The target is the bacterial sulfur carrier protein ThiS.

Target sequence: MQITINGVTADVADRTTVAALIRDRVEGRSRVAVAVNTGVVPRSQWEATRLRPGDSIELLAATAGG

Starting binder: NNKKIEEYEEIIKQLSEIRRDTVKQIYKKNPKRSKEIRELIRELKSLAEEVVDLFEAFKKSGDDEDIEDALQSPLQEMLALLLKLQRLQ

Predicted starting complex, target first:
């Protein structure tokens, strides 16, 4: 299915969760925040939140050396 | 129950820590910050203060849905501004 991540089109597997997207896109123990369309998704909901075709994802990770 | 309170507390903590790290990196790499960067940092501080105020009200109200709804916009705006700041580095 096709989504956008930080304004860039991406293809992901059907039934992809927010947790799976984060595991694929963010390595290590970075601090992460994610929004799906208009809603910021807490970490406790990442495994339960499935993406849909056309979803707009804002994925924020800390990039400081640490 | 405190389940929603814990969820929003985690979001606010993560955003606050990412904000601190992002601003630190901007100051380190860009000592002569542009007008655009300075304005975004100022706006981010205002949003962070609004989020804290709304979250404190949410905790006191016992999960008032109107306050929860009011939290959504500034939380999303903080995330979007932080992404914009990270791209400007």
């Amino acid at each position: 299915m096709q989504i956008t991540i930080n304004g860039v089109t991406a293809d992901v597997a059907d039934r992809t969760t927010v947790a799976a997207l984060i595991r694929d896109r963010v390595e290590g123990r970075s601090r992460v925040a994610v929004a799906v369309n208009t809603g910021v998704v807490p970490r406790s909901q990442w495994e339960a939140t499935r993406l849909r075709p056309g979803d707009s994802i804002e994925l924020l990770a800390a990039t400081a050396g640490g | 129950n405190n389940k929603k309170i814990e969820e929003y507390e985690e979001i606010i903590k993560q955003l606050s820590e990412i904000r601190r790290d992002t601003v630190k990196q901007i100051y380190k790499k860009n000592p002569k910050r542009s007008k655009e960067i300075r304005e975004l940092i100022r706006e981010l501080k205002s949003l962070a203060e609004e989020v804290v105020d709304l979250f404190e009200a949410f905790k006191k109200s016992g999960d008032d849905e109107d306050i929860e709804d009011a939290l959504q916009s500034p939380l999303q705006e903080m995330l979007a501004l932080l992404l914009k700041l990270q791209r400007l580095q």

All structures here are computed rather than measured, so every effect on binding is a prediction.

## Candidate 1

Binder Leu15 rests against target Ala33, and binder Leu83 against target Asn6, Glu58 and Leu60. Is L15A/L83Q predicted to bind better or worse than the starting design?

Result: Worse; predicted binding drops. No reliable binding arrangement emerges. Shrinking one leucine and making the other polar probably weakens the hydrophobic contact, though either edit could be responsible.

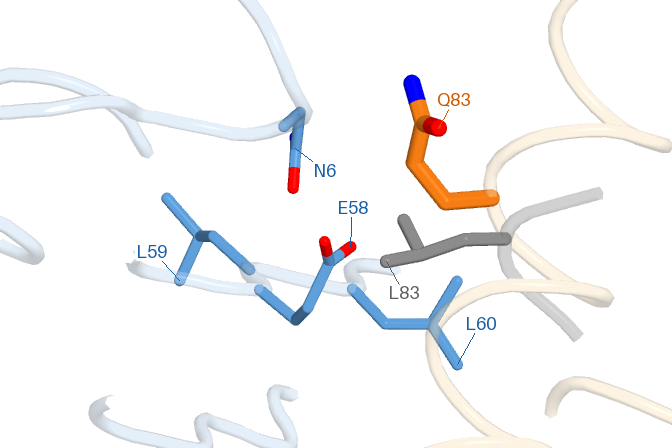
L83Q near target Asn6, Glu58 and Leu60, with the old side chain gray, the new one orange and target residues blue, as in every close-up. These views use one predicted model apiece and draw its polar contacts as dashes; the discussion ignores those that don't recur across predictions.

## Candidate 2

Binder Ile18 touches target Arg31, Val32, Ala33, Leu60 and Ala62, while binder Asp21 forms a salt bridge with Arg31. Would I18M/D21E be a predicted gain or loss?

Result: A loss. Met18 gives up Val32 and Ala33, and Glu21 trades the salt bridge for contact with target Gly66. These longer side chains may fit the patch less well.

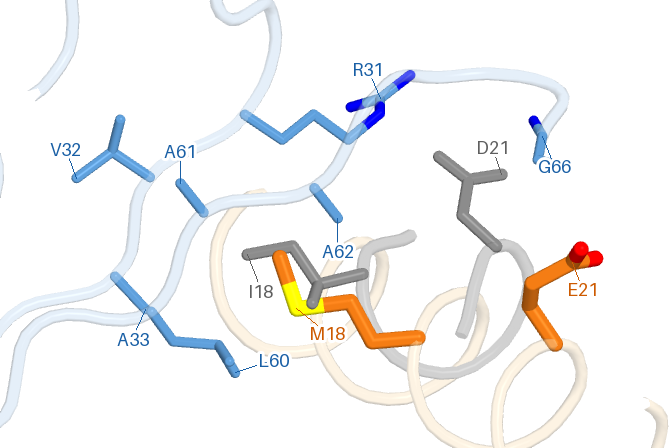
I18M/D21E with target Arg31, Val32, Ala33, Leu60, Ala62 and Gly66.

## Candidate 3

Binder Glu10 pairs with target Arg43, and binder Ala80 grazes target Glu58. Is E10R/A80G expected to hold the target as well as before?

Result: No, it is predicted to hold far less well, with no dependable placement. Arg10 would face another positive charge, and glycine may loosen the binder's third helix.

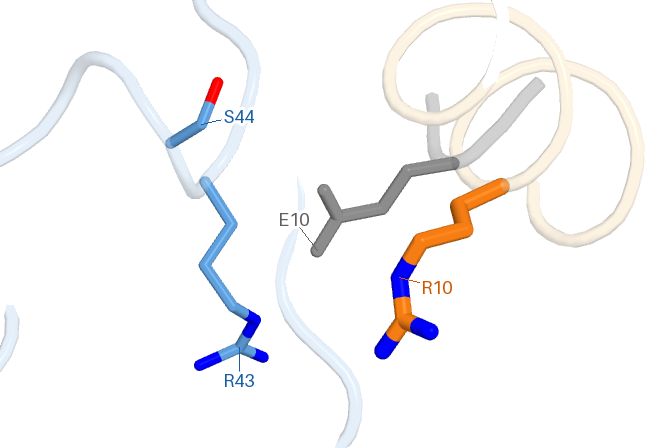
E10R, laid onto the earlier design's pose, near target Arg43 and Ser44.

## Candidate 4

Binder Ile11 contacts target Val40 and Pro42. Binder Leu79 lies on the target's strands at Ala33, Val34, Glu58 and Leu60. Is I11V/L79Y a poorer binder in the model?

Result: Yes, a far poorer one, and its position on the target is uncertain. A rigid tyrosine ring may crowd the strands, but the edits are not tested separately.

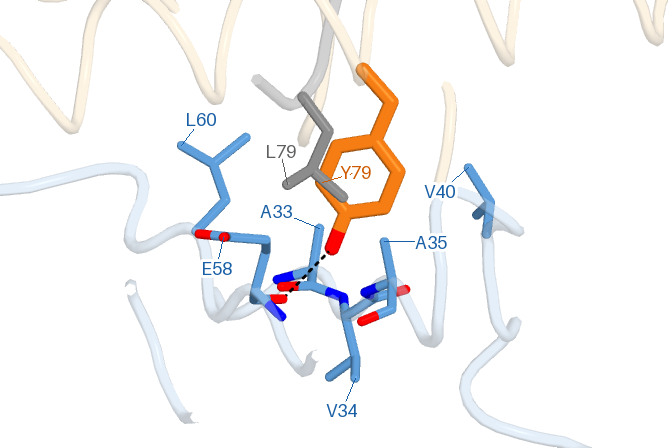
L79Y among target Ala33, Val34, Ala35, Val40, Glu58 and Leu60.

## Candidate 5

Binder Leu75 only brushes target Val40. Does L75R send predicted binding up, down or leave it flat?

Result: Down, sharply, with no credible complex. So light a contact hardly explains this. Arginine may bring charge into a sheltered spot or disturb the binder's own core.

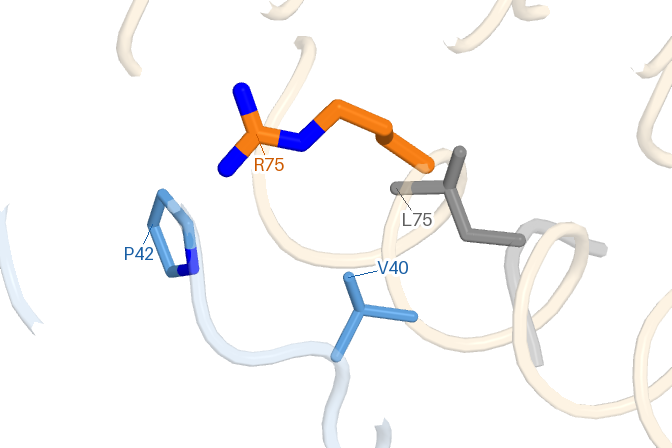
L75R beside target Val40 and Pro42.

## Candidate 6

Binder Arg20 sits near the like charge of target Arg31. On predicted binding, is R20I worth pursuing?

Result: Not for binding, which is about unchanged. Ile20 makes no lasting contact, and binder Gln76 loses its hydrogen bond to target Glu58. The apparent repulsion may cost little, and the starting design remains the working design.

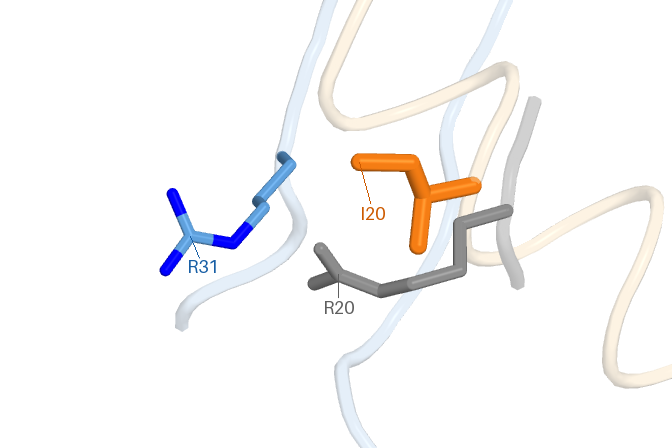
R20I near target Arg31.

## Candidate 7

Binder Ala80 is at the edge of target Glu58, and binder Leu82 leans on target Leu60. Should A80Q/L82I be expected to bind better or worse?

Result: Neither; the prediction is about the same, and the edits are not kept. Gln80 hydrogen-bonds to Glu58 and Ile82 still reaches Leu60, but binder Gln86 loses touch with Leu60. An exposed hydrogen bond may add little because it competes with water.

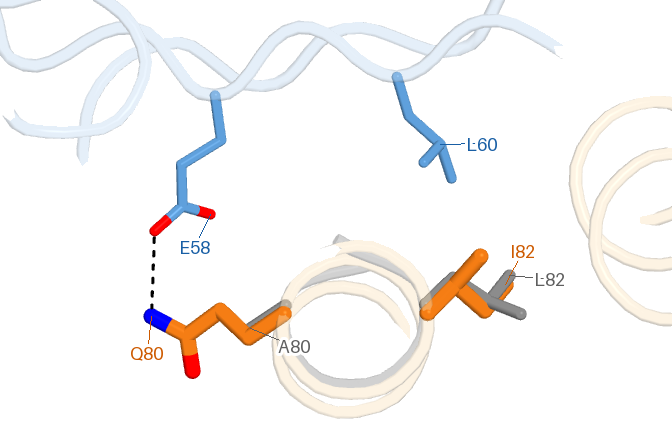
A80Q/L82I with target Glu58 and Leu60.

## Candidate 8

Binder Leu83, in the third helix, meets target Asn6, Glu58 and Leu60. Does the model make L83P a gain or a loss?

Result: A loss, with no well-defined docking. Proline removes leucine's reach and cannot donate a backbone hydrogen bond, so both the contact and the helix probably suffer.

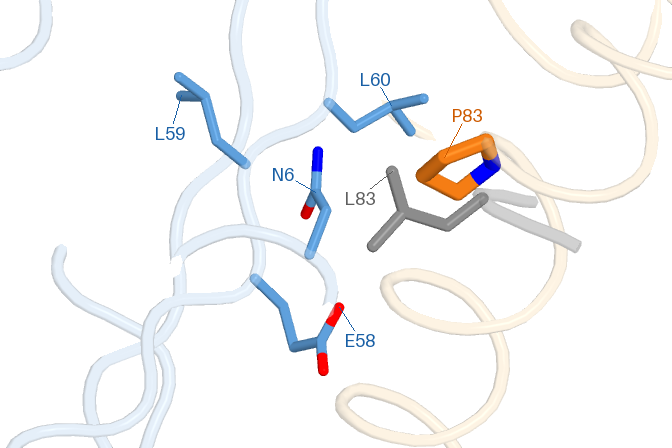
L83P near target Asn6, Glu58 and Leu60.

## Candidate 9

Binder Gln25 skims target Gly65, as binder Ala80 does target Glu58. Does Q25N/A80I keep its predicted grip?

Result: Yes, about as well as before, and the working design stays put. Neither new residue keeps a consistent target contact, suggesting that both positions are peripheral.

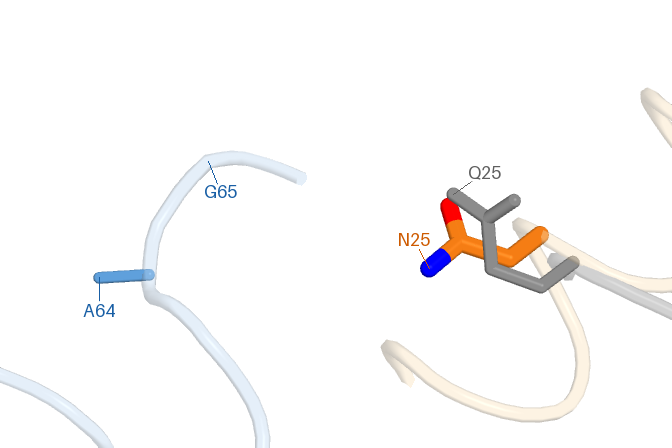
Q25N near target Ala64 and Gly65.

## Candidate 10

Binder Ile18 covers the target patch from Arg31 to Ala33 along with Leu60 and Ala62, and binder Asp21 pairs with Arg31. Is I18L/D21E predicted to be a poorer binder?

Result: Yes, poorer. Leu18 keeps those neighbors and adds target Ala61, and Glu21 keeps the salt bridge, so local contacts do not explain the drop. Elsewhere, binder Gln76 and Gln86 lose hydrogen bonds to the target. D21E also appears in candidate 2, making it a suspect, though it is never isolated.

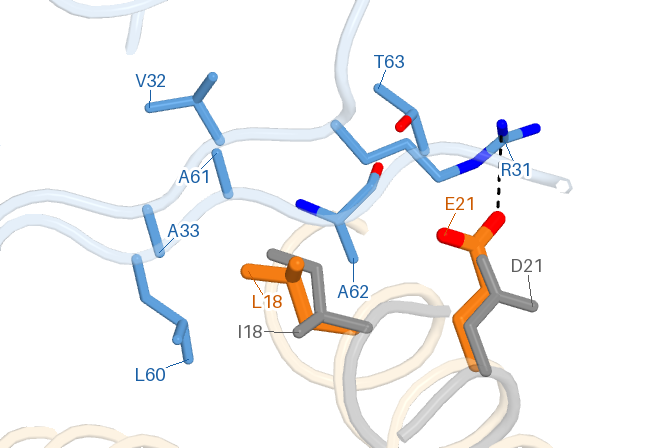
I18L/D21E with target Arg31, Val32, Ala33, Leu60, Ala61 and Ala62.

## Candidate 11

Binder Gln76 touches target Thr38 and hydrogen-bonds to Glu58. Binder Leu79 contacts target Ala33, Val34, Glu58 and Leu60. Up, down or flat: what is predicted for Q76Y/L79M?

Result: Up, and this becomes the working design. Tyr76 spreads over Ala35, Thr38 and Glu58, while Met79 gains Ala35 and leaves Leu60. The binder shifts, bringing its Glu7 to target Ser44 and its Gln14 to target Arg31. A broad ring beside a flexible methionine plausibly covers the strands better, but the credit belongs to the pair.

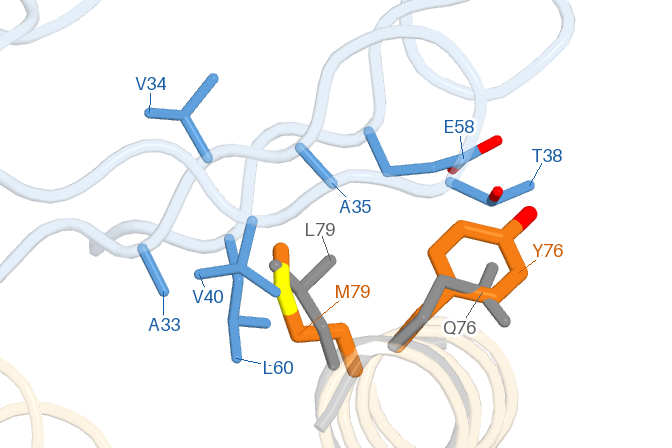
Q76Y/L79M with target Ala33, Val34, Ala35, Thr38, Glu58 and Leu60.

## Candidate 12

Binder Glu7 lies against target Pro42 and hydrogen-bonds to Ser44, and binder Tyr76 covers target Ala35, Thr38 and Glu58. Do the predictions make E7K/Y76F worth pursuing?

Result: No, it is predicted to bind far worse. The binder shifts, and Lys7 retains only Pro42, while Phe76 keeps the tyrosine's neighbors. That points toward the charge reversal and the lost Ser44 bonds, although the missing hydroxyl may matter too.

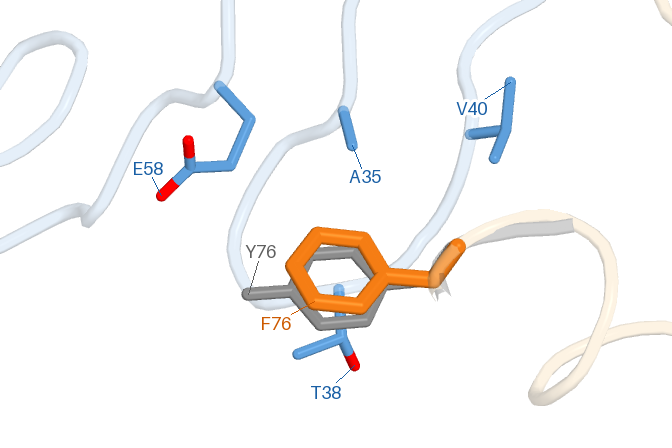
Y76F with target Ala35, Thr38, Val40 and Glu58.

## Candidate 13

Binder Gln14, in the first helix, rests against target Arg31. Is Q14E modeled to bind better or worse than the working design?

Result: Better; predicted binding improves, and the edit is carried forward. Glu14 forms a salt bridge with Arg31 and a hydrogen bond to the backbone of target Val32. Binder Glu17 loses its bridge to Arg31, while binder Glu10 pairs with target Arg43. With side-chain size nearly unchanged, the likely cause is negative charge placed between the target's arginines.

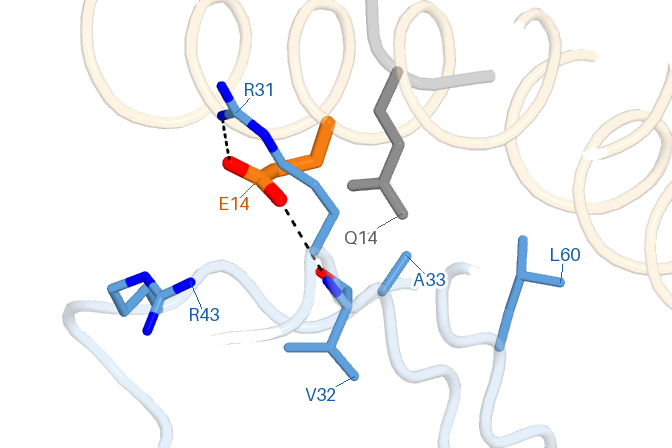
Q14E with target Arg31, Val32, Ala33 and Arg43.

## Candidate 14

Binder Ile11 sits against target Val40 and Pro42, and binder Ala80 now has no regular target contact. Is I11V/A80R a computed gain or loss?

Result: A gain, and both edits join the working design. Val11 keeps the same partners, and Arg80 makes no consistent contact. Nearby, binder Tyr8 reaches Pro42 and binder Glu14 adds a salt bridge to target Arg43. The smaller valine may let the helix settle closer, though neither edit is isolated. Its acceptance here casts more suspicion on L79Y in candidate 4.

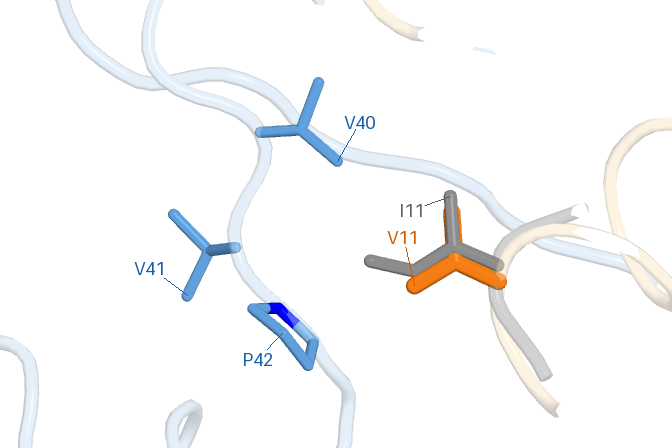
I11V beside target Val40, Val41 and Pro42.

## Candidate 15

Binder Gln25 lightly touches target Thr63, while binder Lys28 has no lasting partner on the target. Is Q25E/K28R expected to hold on as well as before?

Result: Yes, about equally well, so the edits are left behind. Glu25 only grazes target Thr63 and Gly66, Arg28 stays unengaged, and binder Asp21 loses its hydrogen bonds to Thr63. The target's tail seems to offer these positions little.

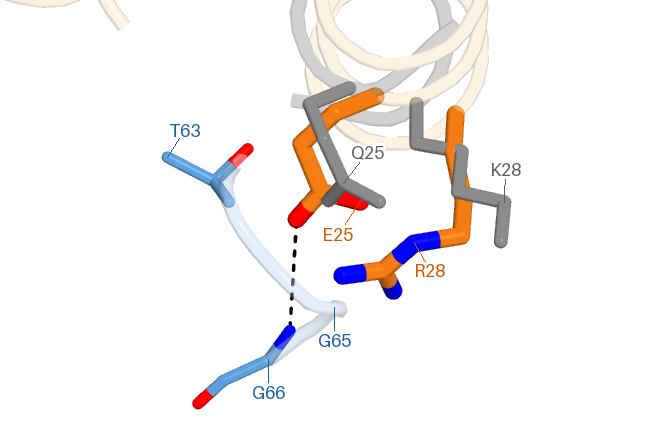
Q25E/K28R near target Thr63, Gly65 and Gly66.

## Candidate 16

Binder Glu56, in the second helix, makes no regular target contact, and binder Leu75 just reaches target Val40. Is E56K/L75R a poorer binder by prediction?

Result: Yes, much poorer, with no trustworthy bound arrangement. L75R alone is similarly damaging in candidate 5, so it probably suffices here; the effect of E56K is unknown.

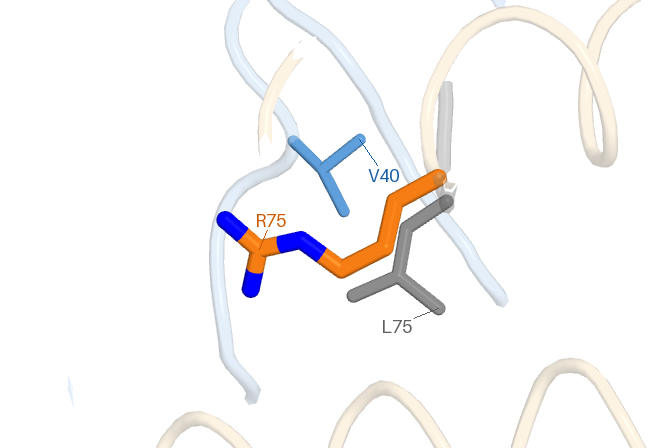
L75R next to target Val40.

## The design and its target

The best design overall is candidate 14, which carries I11V/Q14E/Q76Y/L79M/A80R and is predicted to bind far better than the start, with a confidently modeled interface.

Final binder: NNKKIEEYEEVIKELSEIRRDTVKQIYKKNPKRSKEIRELIRELKSLAEEVVDLFEAFKKSGDDEDIEDALQSPLYEMMRLLLKLQRLQ

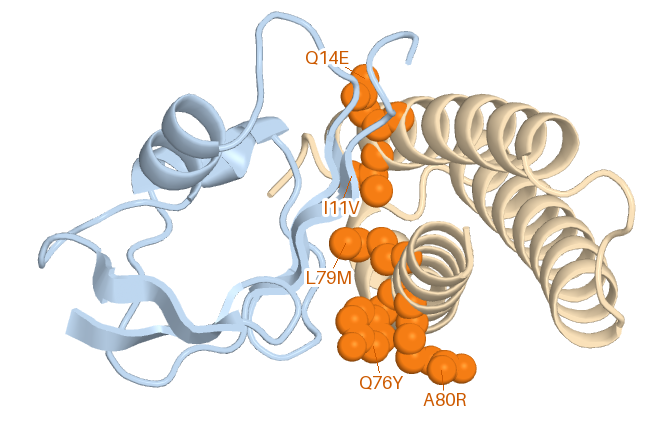
The whole final complex, with the target pale blue, the binder pale orange and side chains that differ from the start as orange spheres.

On the binder's first helix, the predictions favor acidic side chains: Glu14 between target Arg31 and Arg43, Glu10 at Arg43, and Glu7 hydrogen-bonding to Ser44 and Gln45. Hydrophobic residues accompany them, with binder Val11 on target Val40 and Pro42, Leu15 on Ala33, and Ile18 on Val32 and Leu60.

On the third helix, they favor aromatic Tyr76 with flexible Met79 across the target's Ala33 to Ala35 strand and Glu58, plus aliphatic residues at binder positions 82 and 83 against target Leu60. Binder positions 20, 25 and 28 appear tolerant, as does 80 apart from possibly glycine.

The clearest things to avoid are arginine at binder position 75 and proline at 83. On the evidence of paired edits only, the predictions also disfavor positive charge at 7 or 10, tyrosine at 79, L15A/L83Q, and replacing Ile18 and Asp21 together.